Fitting an antibody to a DUF3168 protein

How can an antibody satisfy a surface where aromatic rings, exposed backbone and charges of both signs lie side by side? That is the chemical problem at this site on a DUF3168 domain-containing protein from Anaerotignum. All structures and outcomes here are computed rather than measured, and real binding may differ.

Target: MLQNDLYQLLAKTGLDVYFYQTEEPVSPPYVVYLRDGTASWGSDDRNFIRKDSYIVEFYSVKQDAENQGKIETLLDSAGINYTTVESYLQDEGLYMVAFYFDIVRKV

Starting antibody Fv: VH: QITLKESGPTLVKPTQTLTLTCTVSGFSLTDYGVHWIRQPPGKALEWLGVIYPNGHKNYNAAFMSRLTITKDNSKNQVVLTMNNMDPVDTATYYCARMDNTTSILDYWGQGTLVTVSS VL: DIQMTQSPSSLSASVGDRVTITCKASQDIKEYVAWYQQKPGKAPKLLIYDADIRATGVPDRFSGSGYGTDFTFTISSLQPEDIATYFCQQDKGYPFTFGQGTKLEIK

The two are predicted to dock like this:
Amino acid sequence: MLQNDLYQLLAKTGLDVYFYQTEEPVSPPYVVYLRDGTASWGSDDRNFIRKDSYIVEFYSVKQDAENQGKIETLLDSAGINYTTVESYLQDEGLYMVAFYFDIVRKV
Amino acid sequence: QITLKESGPTLVKPTQTLTLTCTVSGFSLTDYGVHWIRQPPGKALEWLGVIYPNGHKNYNAAFMSRLTITKDNSKNQVVLTMNNMDPVDTATYYCARMDNTTSILDYWGQGTLVTVSS
Amino acid sequence: DIQMTQSPSSLSASVGDRVTITCKASQDIKEYVAWYQQKPGKAPKLLIYDADIRATGVPDRFSGSGYGTDFTFTISSLQPEDIATYFCQQDKGYPFTFGQGTKLEIK
Repeated sequence: MLQNDLYQLLAKTGLDVYFYQTEEPVSPPYVVYLRDGTASWGSDDRNFIRKDSYIVEFYSVKQDAENQGKIETLLDSAGINYTTVESYLQDEGLYMVAFYFDIVRKV
Repeated sequence: QITLKESGPTLVKPTQTLTLTCTVSGFSLTDYGVHWIRQPPGKALEWLGVIYPNGHKNYNAAFMSRLTITKDNSKNQVVLTMNNMDPVDTATYYCARMDNTTSILDYWGQGTLVTVSS
Repeated sequence: DIQMTQSPSSLSASVGDRVTITCKASQDIKEYVAWYQQKPGKAPKLLIYDADIRATGVPDRFSGSGYGTDFTFTISSLQPEDIATYFCQQDKGYPFTFGQGTKLEIK
């Protein structure tokens, strides 16, 4: 289910969601998602299974546990195991929480 | 069956505003993003922008000062507006559907040629 | 912006020949390349995505390979109906960018 519509999952937070980069100007808070590679395996000359790696970046002006929690709840409900990295982007004046995870799909 | 079809004027004068409509069928604009791409005669395709299911947009920076993409979900229509047209904007304009997970442009419209000349 | 440099710009081959077209990305795009066939006066048709996955209904004589910056598209046995322009696209991120195309002629 999730492997086909990551955008739709993230949009359930009510946050603005963008693939790859934001339009200028964009007002925080918002979410950007990126693809971070694919692994494949199958039999002989064809692949049946793919694992897609994603990065979901949550941007906010102040630390925003409420909206971060919405993302976490959606990923948890989808059975997605993720790790997080938090940082403050000095030049942008923004906090960023990056979520790293994989989605498995048939090809 | 999934289809996209571009419609609008085929001739525009310099400085005028182009408005093109992409009418979609076989899927909902609440589920899929739609992109606009153009192809000048004999040249490579150029990506113009995308409108997401929730109505947010990404634009190519080269066009963003004069480009607007909007939609009406109930009418299954996506609208491209491009201000201040110039003869170099002569191209075939396409709309295409994006799979939101893979970013693949999996279905394209037939395209409409827009000529910009006096 | 990520530039996609495609070669050759044109190619002439006989029915039954193996045809190879290449694209080089100006930066690492992992596997995020698509290949299209465009016949005169028609919309582009997606043939290959994620570098090596055939789109639904695409004959198995069409294949792709590559990772990082160097990508190859192959027609294993050229057929008369394969007369078209072929081009690559990076879909790692925005702006999506396209190769300038390879015009394939029979003979």

Numbering runs sequentially along each chain. Binder residues belong to VH or VL, and each round tests a substitution against the incumbent, the best design so far.

Round 1. Problem: VH Tyr52, in CDR-H2, rests against target Tyr7 and Tyr18 and hydrogen-bonds to the Phe19 backbone. What is predicted for tyrosine 52 to histidine? Solution: Decline. The variant cannot be placed reliably, but a smaller ring may fall short of these partners.

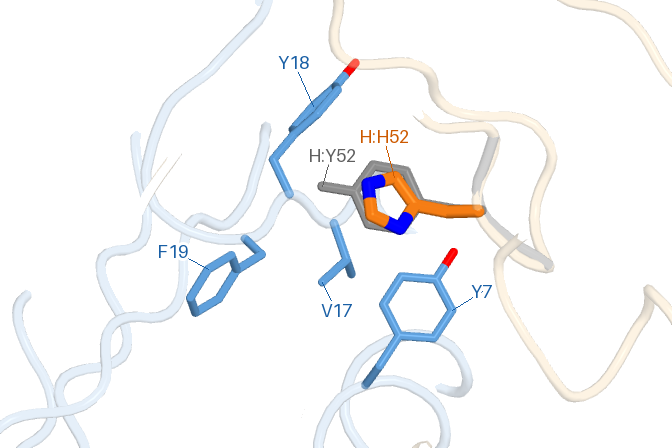
VH tyrosine 52 (gray) to histidine (orange), overlaid on the earlier pose, with target Tyr7, Tyr18 and Phe19 in blue. Throughout, dashed lines are the polar contacts of just the one model drawn; the discussion ignores those that don't recur across predictions.

Round 2. Problem: VH His56, in CDR-H2, hydrogen-bonds to target Asp16 and lies against it and Tyr18. Any benefit from histidine 56 to tyrosine? Solution: No predicted benefit or harm, so histidine stays. Tyrosine makes the same contacts, apparently serving as an equivalent polar ring.

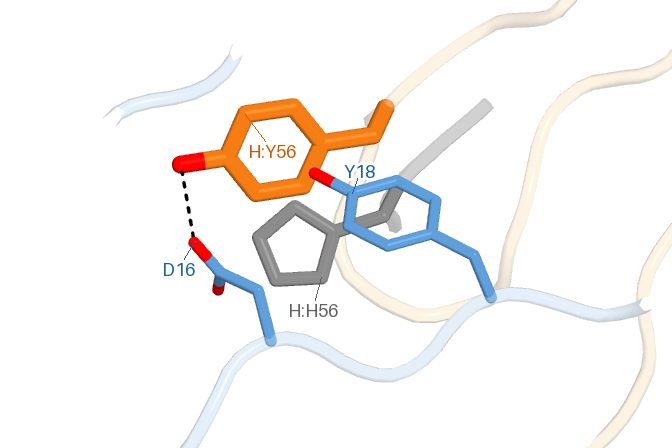
VH histidine 56 to tyrosine, with target Asp16 and Tyr18.

Round 3. Problem: VH Asn58, in CDR-H2, hydrogen-bonds to the target's Gln21 backbone. Does asparagine 58 to lysine improve on the incumbent's affinity? Solution: No, predicted affinity is poorer. The new contacts are uncertain; lysine may be too long to preserve that bond.

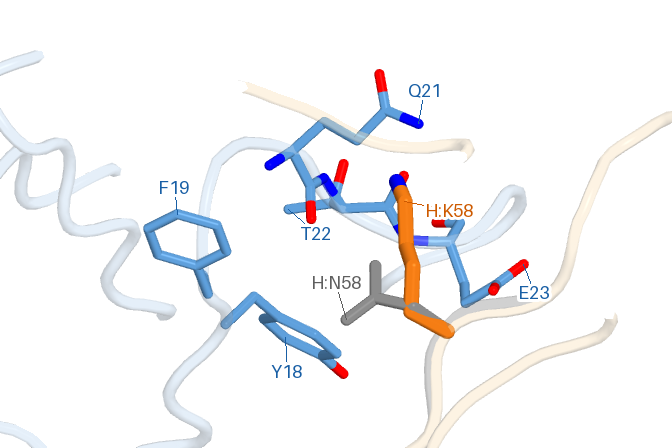
VH asparagine 58 to lysine, overlaid on the earlier pose, with target Gln21, Thr22 and Glu23.

Round 4. Problem: VL Asp91, in CDR-L3, holds target Arg35 through a salt bridge and a backbone hydrogen bond. Does aspartate 91 to leucine help or hurt? Solution: It hurts predicted binding. No dependable structure emerges, but leaving arginine without this countercharge is a plausible cost.

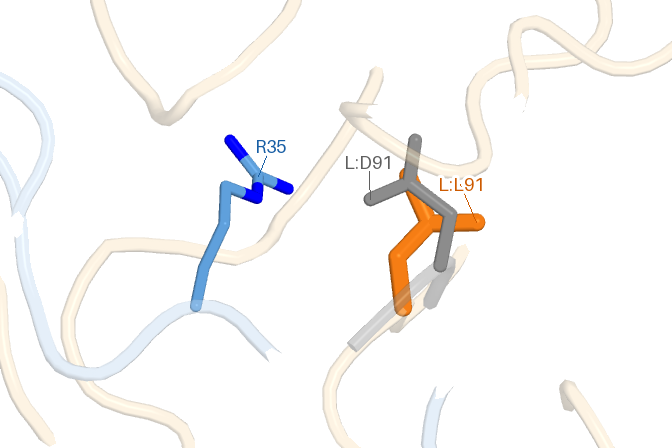
VL aspartate 91 to leucine, with target Arg35.

Round 5. Problem: VL Tyr32, in CDR-L1, leans on target Arg35 and hydrogen-bonds to the Gly37 backbone. Before tyrosine 32 to tryptophan goes on an order sheet, does it hurt? Solution: Yes, modelled binding suffers. The placement is doubtful, though the larger ring may fit poorly beside the arginine.

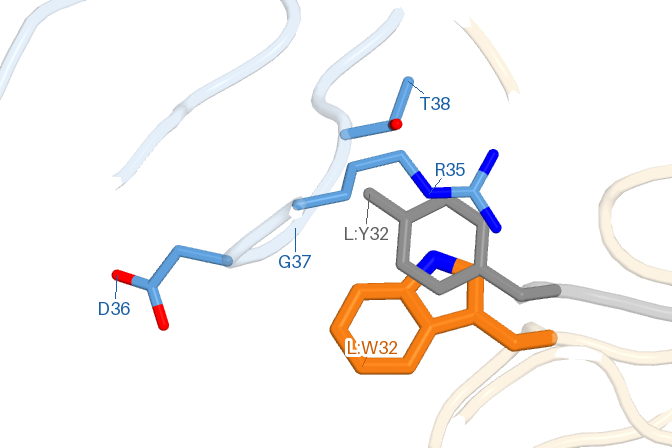
VL tyrosine 32 to tryptophan, with target Arg35 and Gly37.

Round 6. Problem: Given those same contacts, is VL tyrosine 32 to phenylalanine likely to be harmful? Solution: Yes, harm is predicted. The geometry is unresolved, but the starting design may depend on the hydroxyl's bond to target Gly37.

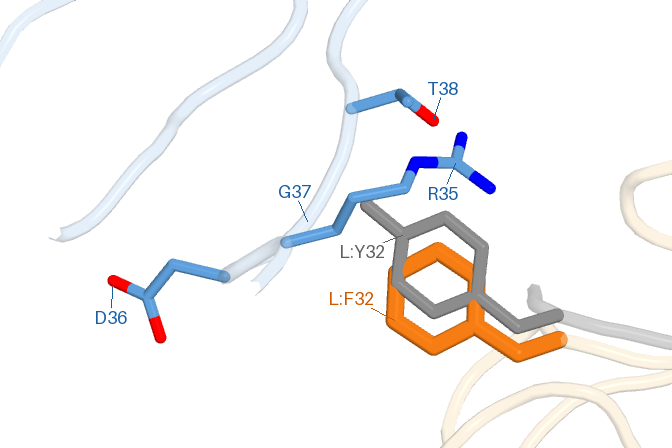
VL tyrosine 32 to phenylalanine, with target Arg35 and Gly37.

Round 7. Problem: VH tyrosine 52 to methionine replaces the ring beside target Tyr7, Tyr18 and Phe19. Which word describes the predicted effect? Solution: Decline. No trustworthy arrangement results; a flexible thioether probably replaces neither the flat ring nor its hydroxyl.

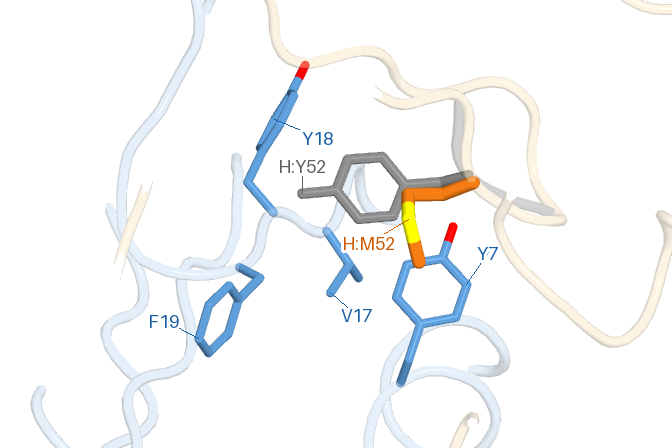
VH tyrosine 52 to methionine, overlaid on the earlier pose, with target Tyr7, Tyr18 and Phe19.

Round 8. Problem: VH Gly33, in CDR-H1, makes no lasting target contact. Any benefit from glycine 33 to isoleucine? Solution: Yes, a large predicted benefit, and this becomes the incumbent. Isoleucine only grazes target Tyr7 and Tyr33. However, VH Met98 now meets target Phe19, while VH Asn54 and Ser103 hydrogen-bond to target Asp16 and Arg35, respectively. The added bulk may act indirectly, settling neighbouring loops.

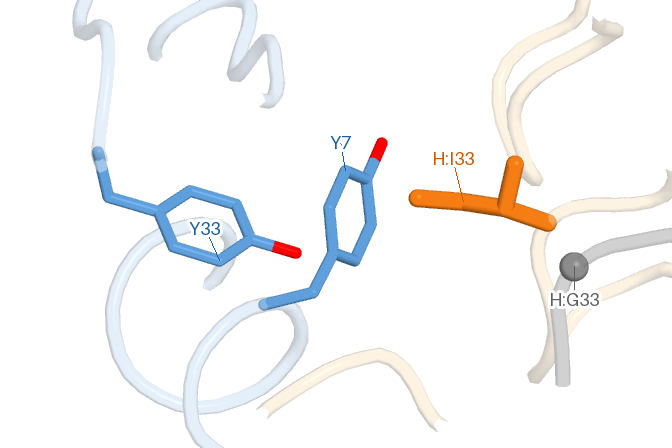
VH glycine 33 to isoleucine, with target Tyr7 and Tyr33.

Round 9. Problem: VH Tyr52 still engages target Tyr7, Tyr18 and Phe19. Does tyrosine 52 to valine give better affinity than the incumbent has? Solution: No, far poorer predicted affinity. Its contacts cannot be assigned, but valine is probably too short to span these residues.

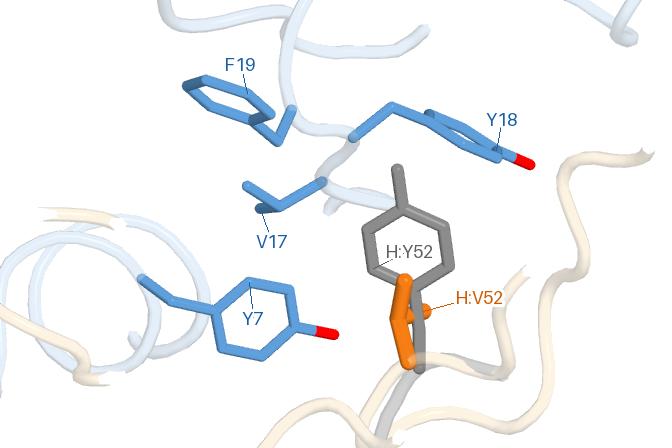
VH tyrosine 52 to valine, overlaid on the earlier pose, with target Tyr7, Tyr18 and Phe19.

Round 10. Problem: VH Asn100, in CDR-H3, touches target Tyr7, and its backbone hydrogen-bonds to target Tyr33. Does asparagine 100 to glycine help or hurt? Solution: It helps predicted binding and is carried forward. Glycine's backbone bonds to target Asp5 as well as Tyr33, and VH Ile33 settles against target Tyr7. Removing the side chain may let the loop sit closer. There are apparent costs: VH Asp99 nears the like-charged target Asp5, and VH Thr30 and His56 release target Gln8 and Asp16, respectively.

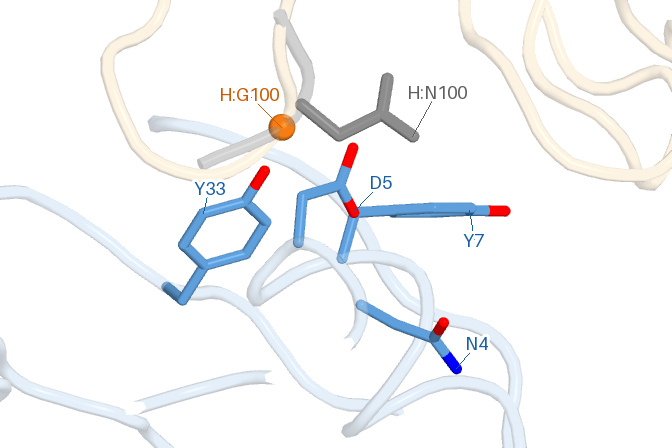
VH asparagine 100 to glycine, with target Asp5, Tyr7 and Tyr33.

Round 11. Problem: VL Lys30, in CDR-L1, forms a salt bridge with target Asp36. Would ordering lysine 30 to tryptophan cost any binding? Solution: No, the prediction is essentially neutral, and lysine stays. Tryptophan lies along target Asp36 and Gly37, perhaps offsetting the lost charge pair.

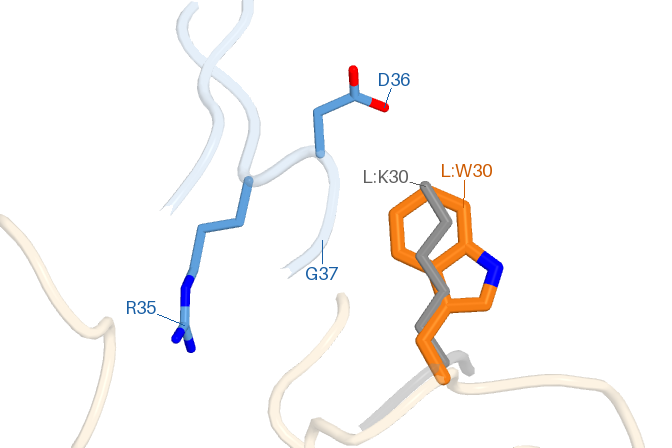
VL lysine 30 to tryptophan, with target Asp36 and Gly37.

Round 12. Problem: VH Thr101, in CDR-H3, touches target Asp5 and hydrogen-bonds to the Leu6 backbone, while its own backbone bonds to target Tyr54. Is threonine 101 to isoleucine likely to be harmful? Solution: Yes, severe harm is predicted. Isoleucine contacts target Asn4, Asp5 and Leu6 and keeps the Tyr54 bond. Lacking a hydroxyl, it probably covers the Leu6 backbone without satisfying it.

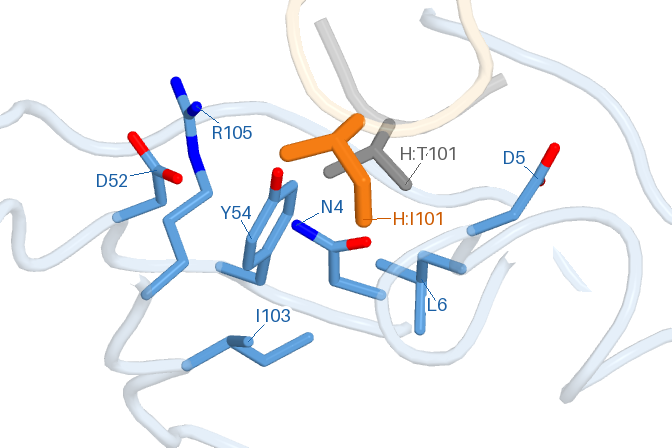
VH threonine 101 to isoleucine, with target Asn4, Asp5, Leu6 and Tyr54.

Round 13. Problem: VL Tyr32 still meets target Arg35 and bonds to the Gly37 backbone. What effect is predicted for tyrosine 32 to phenylalanine in this incumbent? Solution: None. Tyrosine stays. Phenylalanine rests against both residues, and VL Lys30 gains a hydrogen bond to the target's Asp36 backbone. The contrast with round 6 suggests that the hydroxyl matters less once other contacts improve.

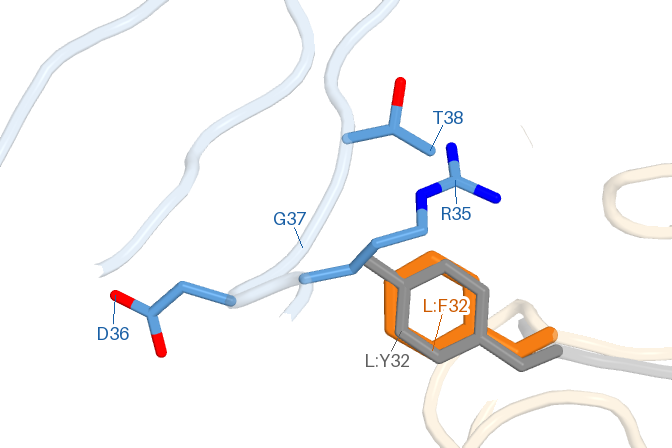
VL tyrosine 32 to phenylalanine, with target Arg35, Asp36 and Gly37.

Round 14. Problem: VL Lys30 pairs with target Asp36. Any benefit from lysine 30 to valine? Solution: Neither benefit nor harm is predicted, and the incumbent stands. Valine merely brushes target Gly37, suggesting that the salt bridge contributes little.

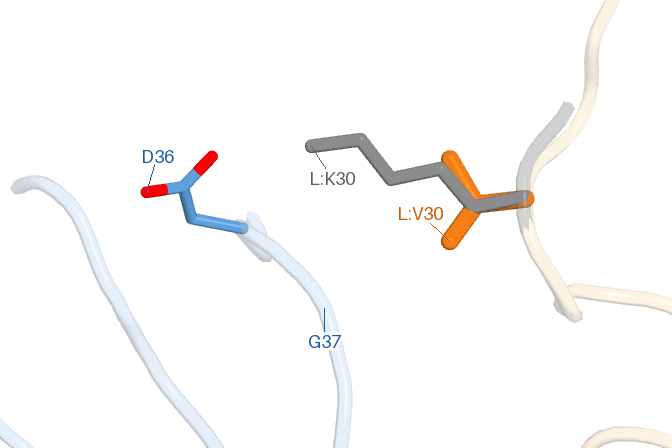
VL lysine 30 to valine, with target Asp36 and Gly37.

Round 15. Problem: VH His56 now sits against target Tyr18 and Val26. Does histidine 56 to arginine give better affinity? Solution: Yes, better predicted affinity, making this the incumbent. Arginine lies against target Tyr18 and forms salt bridges with Asp16 and Glu23. VH Asn58 gains a bond to the target's Thr22 backbone, and VL Tyr94 shifts from target Tyr20 to Gln21. Reach combined with positive charge likely supplies what histidine and tyrosine lack.

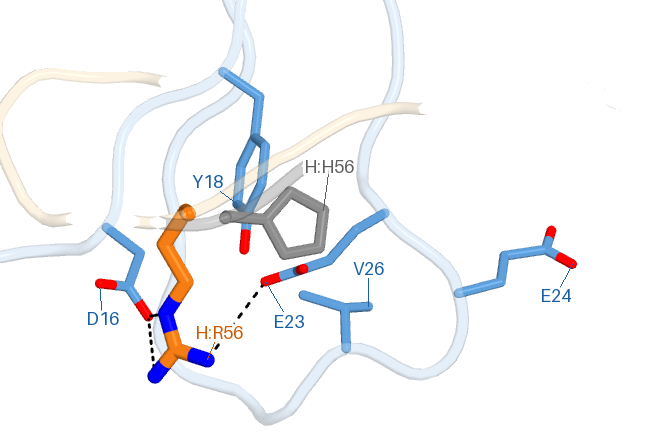
VH histidine 56 to arginine, with target Asp16, Tyr18 and Glu23.

Round 16. Problem: VL Gly93, in CDR-L3, skims target Phe19 and Tyr20. Does glycine 93 to phenylalanine help or hurt? Solution: It hurts computed binding. The ring reaches target Tyr20, but target Arg35 loses its bonds to VL Asp91 and VH Ser103. The extra packing seems to disturb a more valuable polar network.

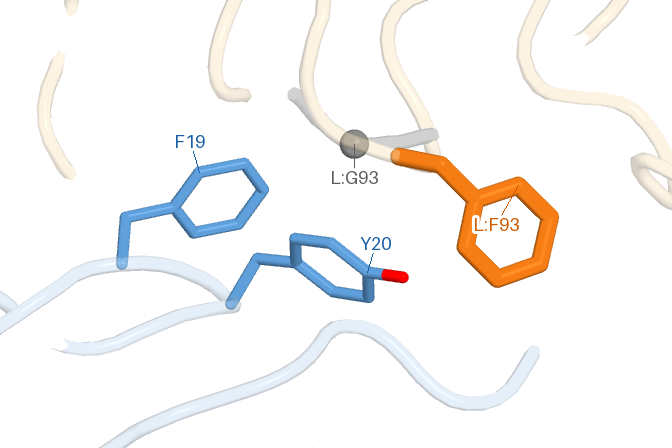
VL glycine 93 to phenylalanine, with target Phe19 and Tyr20.

Round 17. Problem: VH Tyr52 retains its contacts with target Tyr7, Tyr18 and Phe19. Before ordering tyrosine 52 to tryptophan, should we expect harm? Solution: Yes, predicted binding suffers greatly. Tryptophan touches the same residues but loses the Phe19 backbone bond, while VH Arg56 and Asn58 release target Glu23 and Thr22, respectively. As with the other replacements, tyrosine's shape and hydroxyl appear hard to imitate.

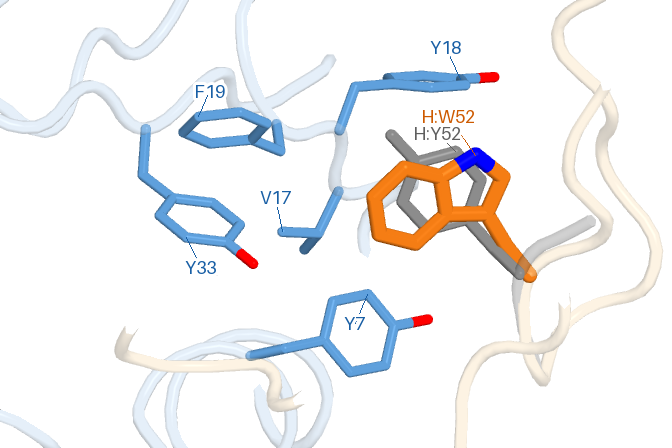
VH tyrosine 52 to tryptophan, with target Tyr7, Tyr18 and Phe19.

Round 18. Problem: The VH Gly100 backbone bonds to target Asp5 and Tyr33. Is glycine 100 to histidine likely to be harmful? Solution: Yes, the predicted loss is large. Histidine bonds to target Asp5 and touches Tyr7, but the Tyr33 bond disappears. VH Ile33 also leaves target Tyr7, and VH Arg56 leaves target Glu23. A side chain here probably crowds the interface.

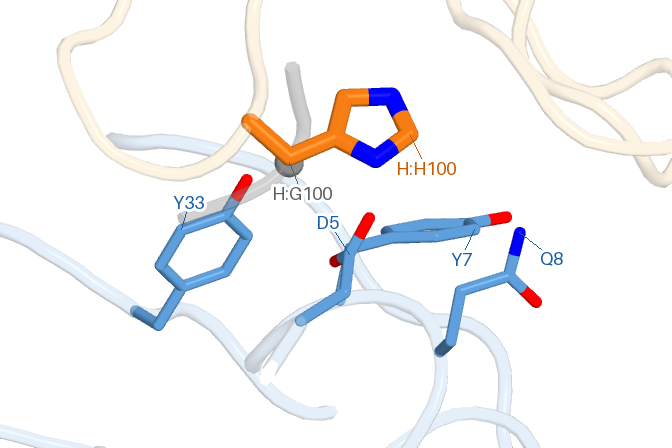
VH glycine 100 to histidine, with target Asp5, Tyr7 and Tyr33.

The best design is the incumbent from round 15, which combines VH glycine 33 to isoleucine, asparagine 100 to glycine and histidine 56 to arginine. Its interface is confidently modelled, and its predicted binding is far better than the starting design's.

Final sequence: VH: QITLKESGPTLVKPTQTLTLTCTVSGFSLTDYIVHWIRQPPGKALEWLGVIYPNGRKNYNAAFMSRLTITKDNSKNQVVLTMNNMDPVDTATYYCARMDGTTSILDYWGQGTLVTVSS VL: DIQMTQSPSSLSASVGDRVTITCKASQDIKEYVAWYQQKPGKAPKLLIYDADIRATGVPDRFSGSGYGTDFTFTISSLQPEDIATYFCQQDKGYPFTFGQGTKLEIK

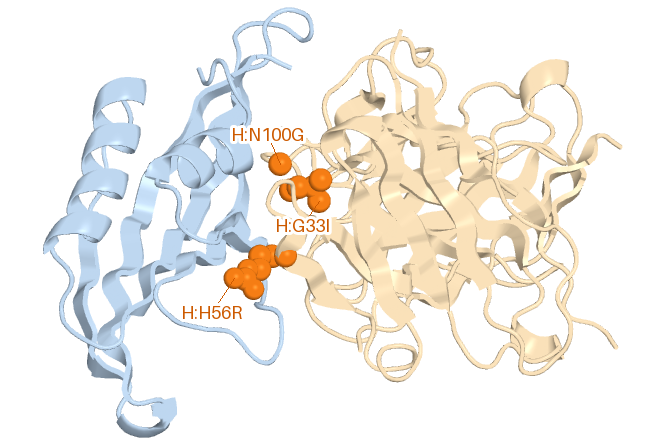
The final complex, with the target pale blue, the binder pale orange and side chains differing from the start as orange spheres.

What does this target want? Around its Tyr7, Tyr18 and Phe19, the predictions favor tyrosine at VH 52, with hydrophobic support from VH Ile33. They favor a long, positive side chain at VH 56 between target Asp16 and Glu23, glycine at VH 100, and compact polar residues, VH Asn58 and Thr101, facing exposed target backbone. At target Arg35, they favor an acid at VL 91 and a ring of tyrosine's size at VL 32, whereas VL 30 tolerates varied side chains. They argue against replacing VH Tyr52, adding bulk at VH 100 or VL 93, and trading the polar bonds of VH Thr101 or VL Asp91 for hydrophobic surface.